Mutating a nanobody against a DUF1918 protein

The target was a DUF1918 domain-containing protein from Nocardiaceae, possibly one domain of it: MHAEPGDWLVVKGTIVDTPDDVGQIVEVRQADGGTPYRVRWLRNDHEALLFPGPDAHVVTAADKLKADSHEQSRIAELQQAIARQPQARRA

The starting nanobody, numbered sequentially along its chain, was: EVQLVESGGGVVQPGGSLRLSCVASRITFGGPYMAWYRQTPGNQRDWLATIYITGGAYYADSVKGRFTVSRDNAKNTVYLQMNSLRPEDTALYYCRDLQTDYWGQGTLVTVSS

Folding the sequences together gives this model.
């Protein structure tokens, strides 16, 4: 597994309807891009030092930007018919 | 030059509501993950909410149920709807593009009678 700072770590959810956990890799200690990584999780903005398991994969910053730009274009074309966004219910 | 510009701050009474806007201008469209933070004098910036390009969102426990983040991708704009505002919500509010790590200049929200 190889990563550079700015790359993304995606961890698959293990429970049905659980979204993937996504974190930004903010530090890579090994010169060869190997683990462990310091990861800032989007879910809670916390940083942790992580040795990712087999349920995780790296998406490069460039690939993520490209994929997200393409997805955004597709969603924008469809968003006109979808007025609602997922909302957290009252806690 | 890439800029994120927050707006919509102001003075509001306790219990009131405000909607903040964050517009990504110039070259960069707002990234797949946009986030809101706030800062009071002498303190670190506190994370409030993050929104994904498709509208999925995460919230800090302190604002869950009161704040709602949303986005209009056609306008390169992210919103923070703040309801049931309290004096402790008084802060400088920032948006951040998590892909590029750019921050806006901030918009001031004051909750005071």
């Amino acid at each position: 597994m190889h990563a550079e700072p700015g790359d993304w770590l995606v961890v698959k959810g293990t429970i049905v309807d659980t979204p993937d956990d996504v974190g930004q890799i903010v530090e890579v200690r090994q010169a060869d891009g190997g683990t462990p990584y310091r990861v800032r999780w989007l879910r809670n903005d916390h940083e942790a030092l992580l040795f990712p398991g087999p349920d995780a994969h790296v998406v490069t910053a460039a690939d993520k930007l490209k994929a997200d730009s393409h997805e955004q274009s597709r969603i924008a074309e469809l968003q006109q018919a979808i007025a609602r966004q997922p909302q957290a219910r009252r806690a | 030059e890439v800029q994120l510009v927050e707006s919509g701050g102001g003075v509001v009474q306790p219990g009131g509501s405000l909607r903040l806007s964050c517009v990504a201008s110039r070259i960069t469209f707002g990234g797949p993950y946009m986030a809101w933070y706030r800062q009071t004098p002498g303190n670190q910036r506190d994370w409030l909410a993050t929104i994904y390009i498709t509208g999925g969102a995460y919230y800090a426990d302190s604002v869950k149920g009161r704040f709602t983040v949303s986005r209009d991708n056609a306008k390169n704009t992210v919103y923070l709807q703040m309801n049931s505002l309290r004096p402790e919500d008084t802060a400088l509010y920032y948006c951040r593009d998590l892909q590029t790590d750019y921050w806006g200049q901030g918009t001031l929200v004051t909750v005071s009678s």

All structures and binding effects described here came from computation, and none was measured.

We began with P32L and Y33N in the binder's CDR1, a pair that was expected to hurt. P32 had rested against target D68, while Y33 had packed on target W8, V22, L42 and K64 and hydrogen-bonded to K64. The variant had no reliable pose. Asparagine may have been too short to replace the ring, but the two mutations could not be separated. We kept the starting design.

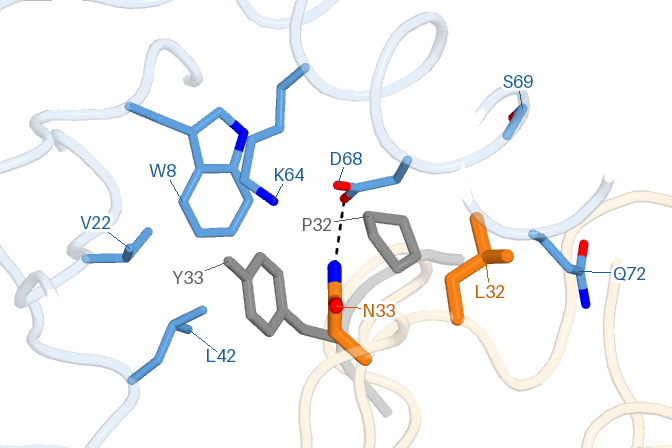
Y33N and P32L near target W8, V22, L42, K64 and D68, with old side chains gray, new ones orange and target residues blue. These views use one predicted model apiece and draw its polar contacts as dashes; only those that persist from model to model count as bonds in the text.

Y52R in CDR2 and Q99T in CDR3 left the score about level. Y52 had made no lasting contact, and arginine only grazed target P19 and D20. Q99 had packed on target W8 and bonded to the backbone of A61, whereas the shorter threonine just brushed W8. Neither mutation was carried forward.

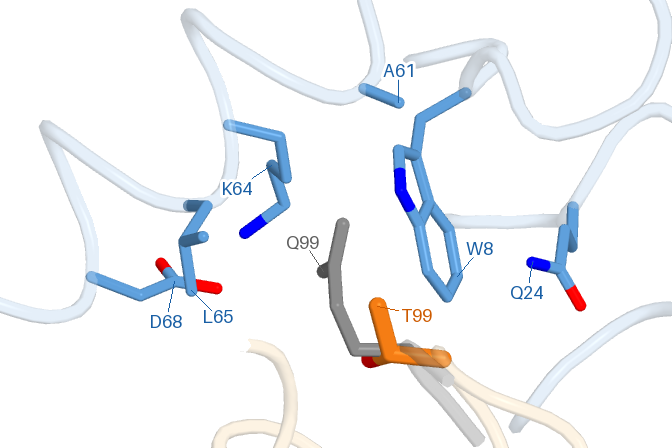
Q99T beside target W8 and A61.

With I53P and G56Y, both in CDR2, the design was superior by the score. Proline gave up isoleucine's packing on target Q72 and only skimmed I75, but tyrosine reached target T18 and P19, where glycine had made no steady contact. Binder T50 also settled against target L42, and binder Y52 packed on P19 and bonded to the backbone of D20. Aromatic rings sit well on proline, though a stiffer binder loop might also have contributed. This became the best design so far.

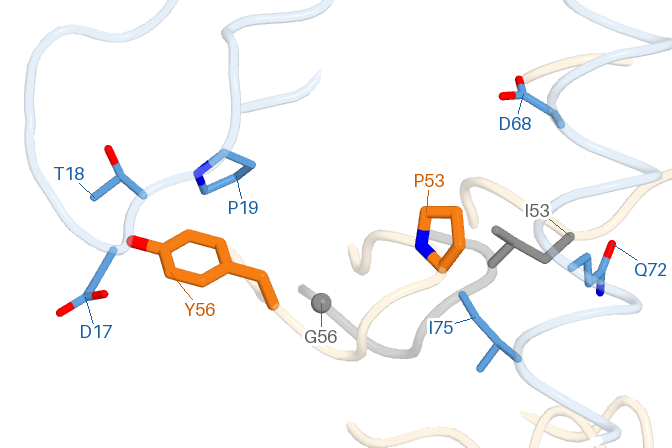
G56Y and I53P with target T18, P19, Q72 and I75.

The next step combined P32V, Y33L, Y56T and L98Y across all three CDRs, and was expected to hurt badly. The original residues had touched target D68, L42, K64, T18 and P19, and no credible pose survived their replacement. Leucine could not supply Y33's hydrogen bond to K64, but that was only one possible cause. All four were discarded.

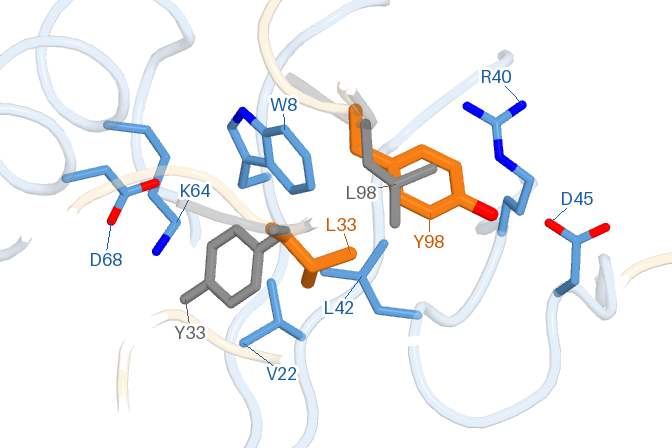
Y33L and L98Y laid onto the earlier pose, near target L42, K64 and D68.

T50N, P53S and Y58A in CDR2, together with R96L in CDR3, proved far inferior by the score. T50 had gripped target L42, P53 had skimmed I75, Y58 had covered P19 and R43, and R96 had stood near R40. With no dependable pose to inspect, we could not divide the blame, and the set was dropped.

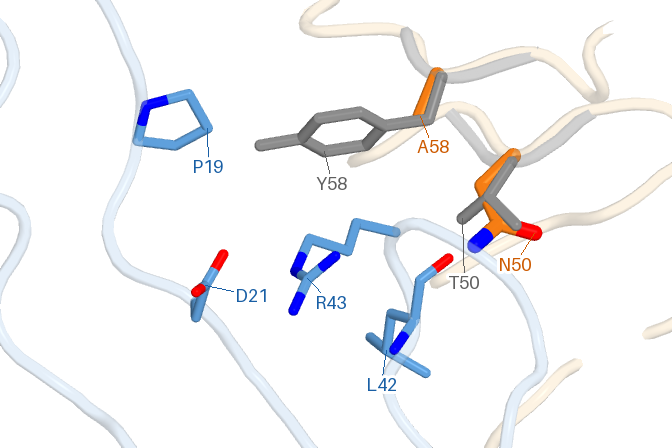
T50N and Y58A laid onto the earlier pose, near target P19, L42 and R43.

D101N, alone in CDR3, was expected to help. Aspartate had found no steady partner, while asparagine hydrogen-bonded to target Q24 and R40. An acid might seem the natural match for arginine, but an amide both donates and accepts hydrogen bonds and is cheaper to strip of water, which may explain the gain. N101 joined the best design so far.

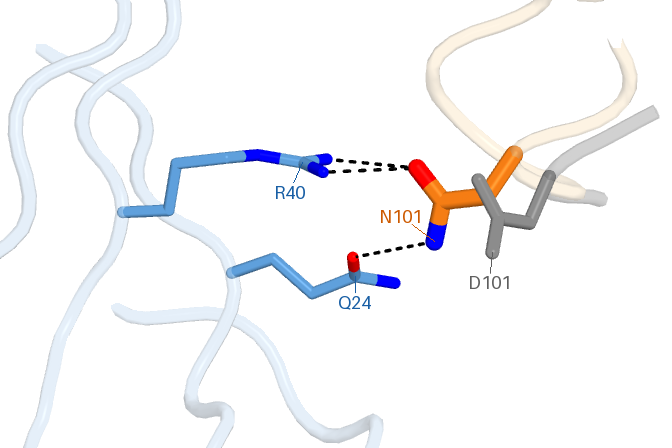
D101N with target Q24 and R40.

For R96T in CDR3, the score showed a far inferior design. Binder R96 had sat close to target R40, positive charge against positive charge, yet removing that apparent repulsion left the pose uncertain. The contacts did not explain this. Arginine stayed.

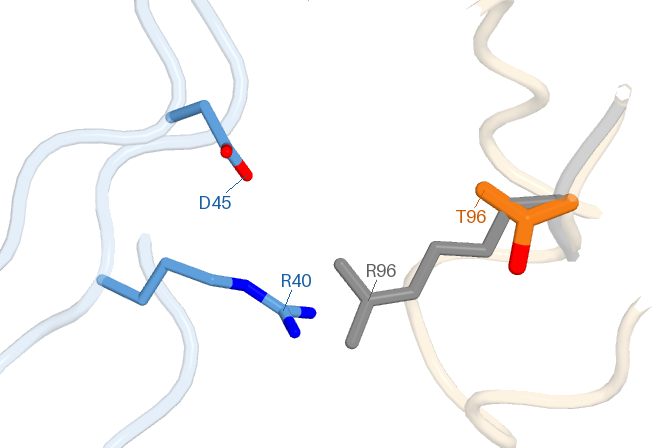
R96T laid onto the earlier pose, near target R40 and D45.

Pairing Y56S in CDR2 with R96D in CDR3 was expected to hurt severely. Serine removed the ring that had lain on target T18 and P19, and aspartate offered target R40 an opposite charge, but no convincing pose emerged. Every replacement of R96 had now accompanied a large loss, so perhaps it supported the binder's own loop or complemented the target's acidic D45. We kept neither mutation.

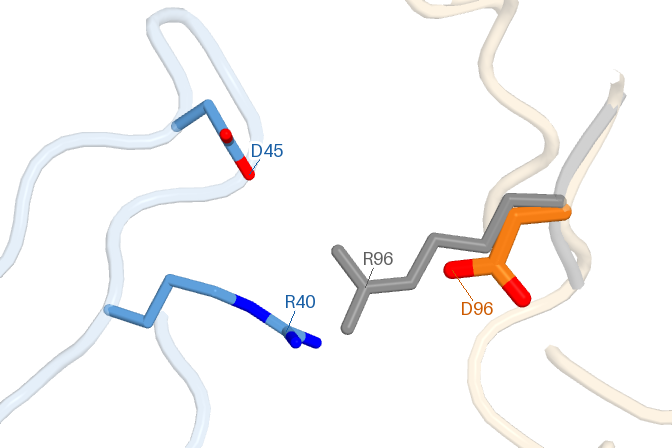
R96D laid onto the earlier pose, near target R40 and D45.

G30F in CDR1 and T50N in CDR2 were expected to make little difference. Phenylalanine preserved glycine's backbone hydrogen bond to target Q72, and asparagine, like threonine, packed on target L42 and bonded to its backbone. Elsewhere, packing gained on target L65, L42 and I75 seemed to offset contacts lost with D45, R43 and Q24. The best design so far stood.

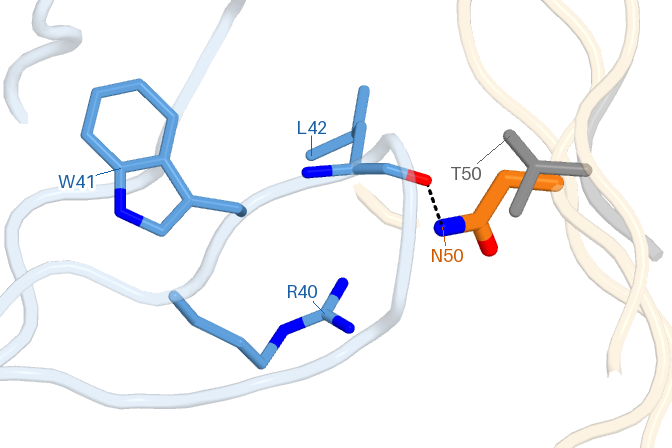
T50N beside target R40, W41 and L42.

Y33S in CDR1 was, by the score, greatly inferior. Tyrosine had packed on target L42, K64 and D68 and hydrogen-bonded to K64, and with serine the binder had no trustworthy pose. This single mutation suggested that a hydroxyl was of little use without the ring that positioned it. Y33 was retained.

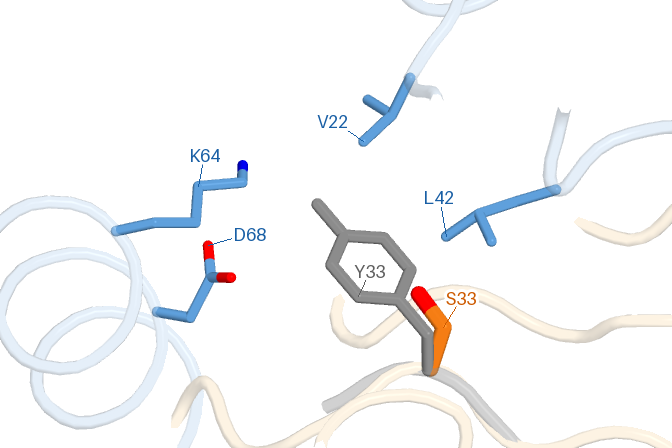
Y33S laid onto the earlier pose, near target L42, K64 and D68.

The score hardly moved with G31S in CDR1. Glycine and serine both just grazed target Q72, so the small added side chain apparently found nothing to do. It was not adopted.

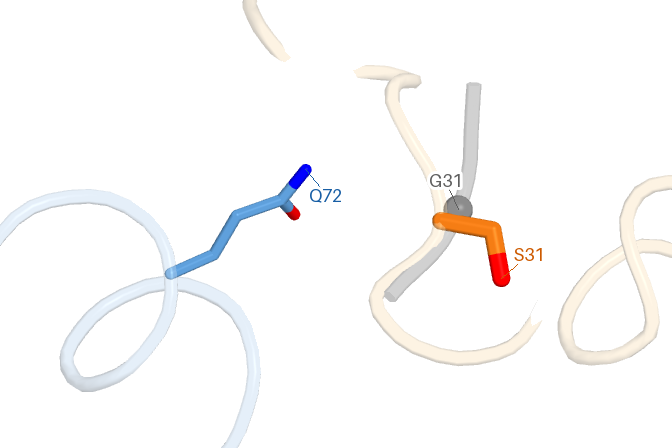
G31S near target Q72.

Next door in CDR1, P32E was expected to hurt. Proline had packed on target D68, and glutamate put a negative charge beside that acid. Binder Y33 lost its hydrogen bond to target K64, and binder N73 its backbone bond to target Q79. Repulsion plausibly disturbed the fit along this helical surface, and we set the mutation aside.

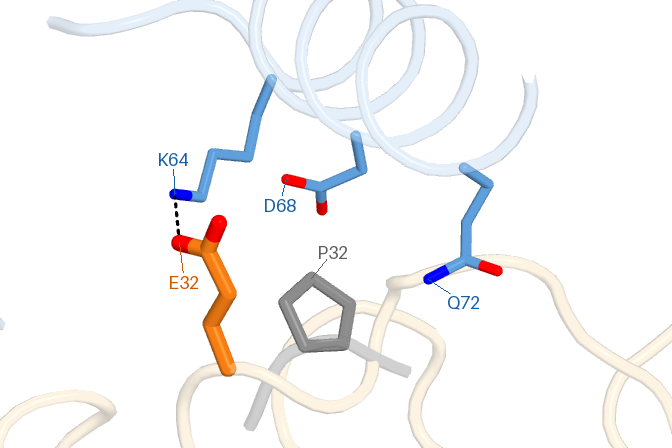
P32E with target K64, D68 and Q72.

T50V in CDR2 came out far inferior by the score. Threonine had packed on target L42 and bonded to its backbone, while valine, similar in shape but lacking the hydroxyl, gave no reliable pose. Since asparagine had kept that bond and been tolerated, the polar group was probably what mattered. T50 remained.

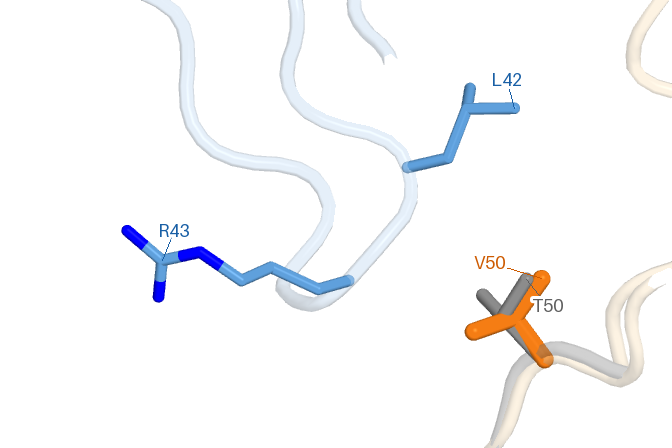
T50V laid onto the earlier pose, near target L42 and R43.

Together, Y33M in CDR1 and Q99K in CDR3 were expected to hurt greatly. Y33 had spanned target L42, K64 and D68, and Q99 now lay against L65. The variant could not be placed with confidence. Methionine lacked both ring and hydroxyl, and lysine may have been unwelcome near target K64. Both were rejected.

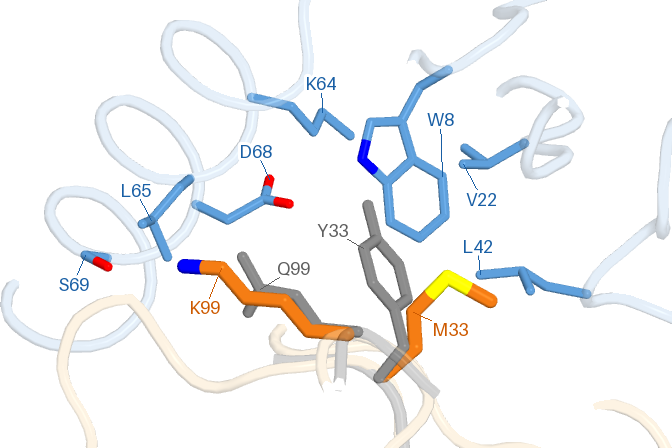
Y33M and Q99K laid onto the earlier pose, near target L42, K64, L65 and D68.

Another step made G31I, P32L, T54S and Q99W across the three CDRs, and the result was superior by the score. I31 still only brushed target Q72, and S54 grazed E71 as well as I75. L32, however, extended proline's packing from target D68 to Q72, and W99 covered W8 and K64 in addition to L65. Binder Y33 gained a hydrogen bond to target D68, F29 packed on L65, and P53 on Q72. The larger hydrophobic side chains probably filled the interface better, although none was tested alone. The presence of P32L here also pointed to Y33N as the likelier problem in the opening step. All four entered the best design so far.

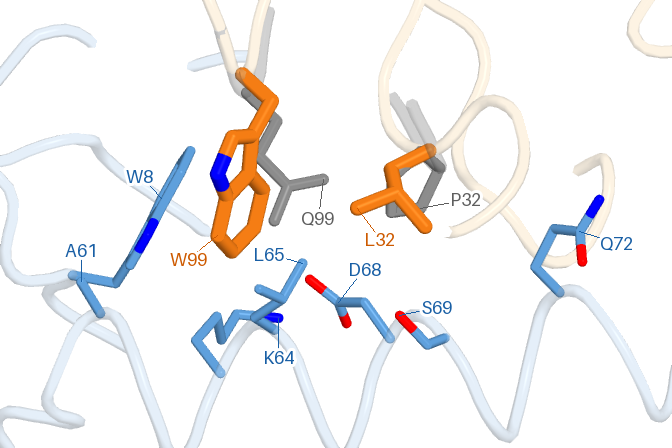
Q99W and P32L with target W8, K64, L65, D68 and Q72.

F29N in CDR1 and Y58F in CDR2 were expected to help. Asparagine kept phenylalanine's contact with target L65 and added packing and a hydrogen bond to S69, a natural partner for an amide. F58 covered target P19 and R43 as tyrosine had, suggesting the hydroxyl was dispensable. Binder W99 gained a backbone bond to target Q24, while Y56 lost touch with T18. We carried both mutations forward, unable to credit either alone.

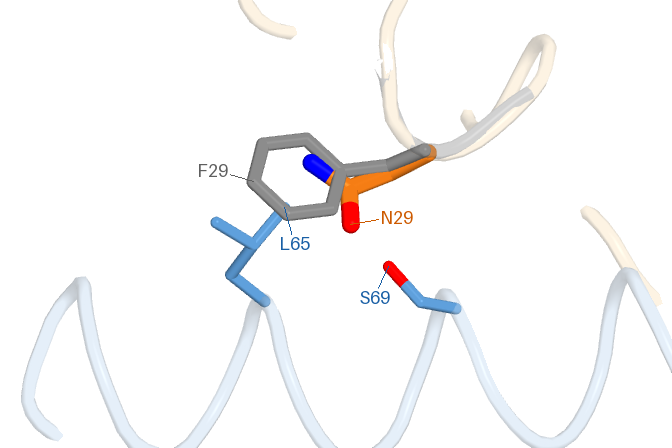
F29N beside target L65 and S69.

L32F in CDR1, with P53R, Y56R and F58T in CDR2, produced a design far inferior by the score. L32 and P53 had both fitted against target D68 and Q72, and both rings had lain on P19. No convincing pose remained. Crowding at the helix or loss of the aromatic cover could have been responsible, and none of these mutations was kept.

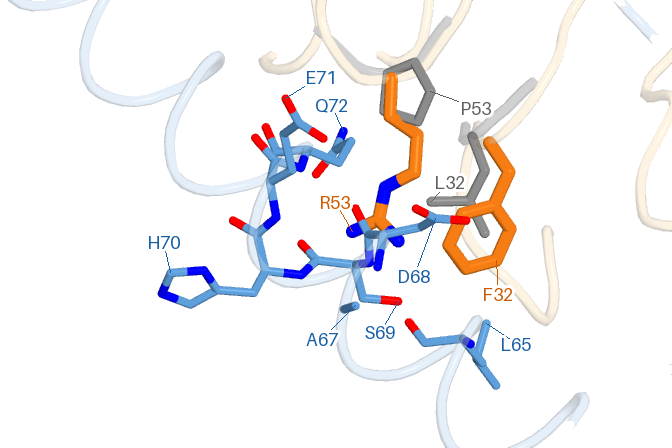
P53R and L32F laid onto the earlier pose, near target D68 and Q72.

The overall best design carried F29N, G31I, P32L, I53P, T54S, G56Y, Y58F, Q99W and D101N. It was far superior to the start by the score, with a confidently predicted interface: EVQLVESGGGVVQPGGSLRLSCVASRITNGILYMAWYRQTPGNQRDWLATIYPSGYAFYADSVKGRFTVSRDNAKNTVYLQMNSLRPEDTALYYCRDLWTNYWGQGTLVTVSS

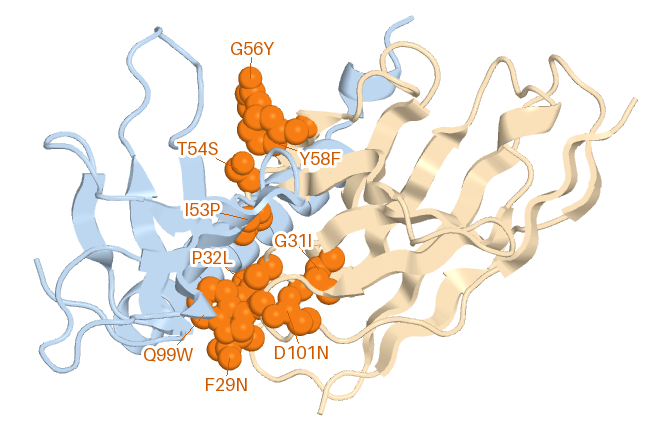
The final complex, with the target pale blue, the binder pale orange and side chains that differ from the start as orange spheres.

So what did this target want? The predictions favored a tyrosine at binder position 33, bridging target L42, K64 and D68, and a small hydrogen-bonding side chain at 50 for the L42 backbone. They favored aromatics at 52, 56 and 58 around target P19, and an amide at 101 for Q24 and R40. Along the target's helical surface, the favored combination was asparagine at 29, leucine at 32, proline at 53 and tryptophan at 99, which also reached W8. Untested framework residues contributed too, with binder Y37 and W47 at target D45, and R71, N73 and A74 along target Q72 to Q80.

The predictions argued against shrinking Y33, removing the polar group at 50, or putting an acid at 32 beside target D68. They also favored leaving binder R96 in place, however awkward its charge looked next to target R40.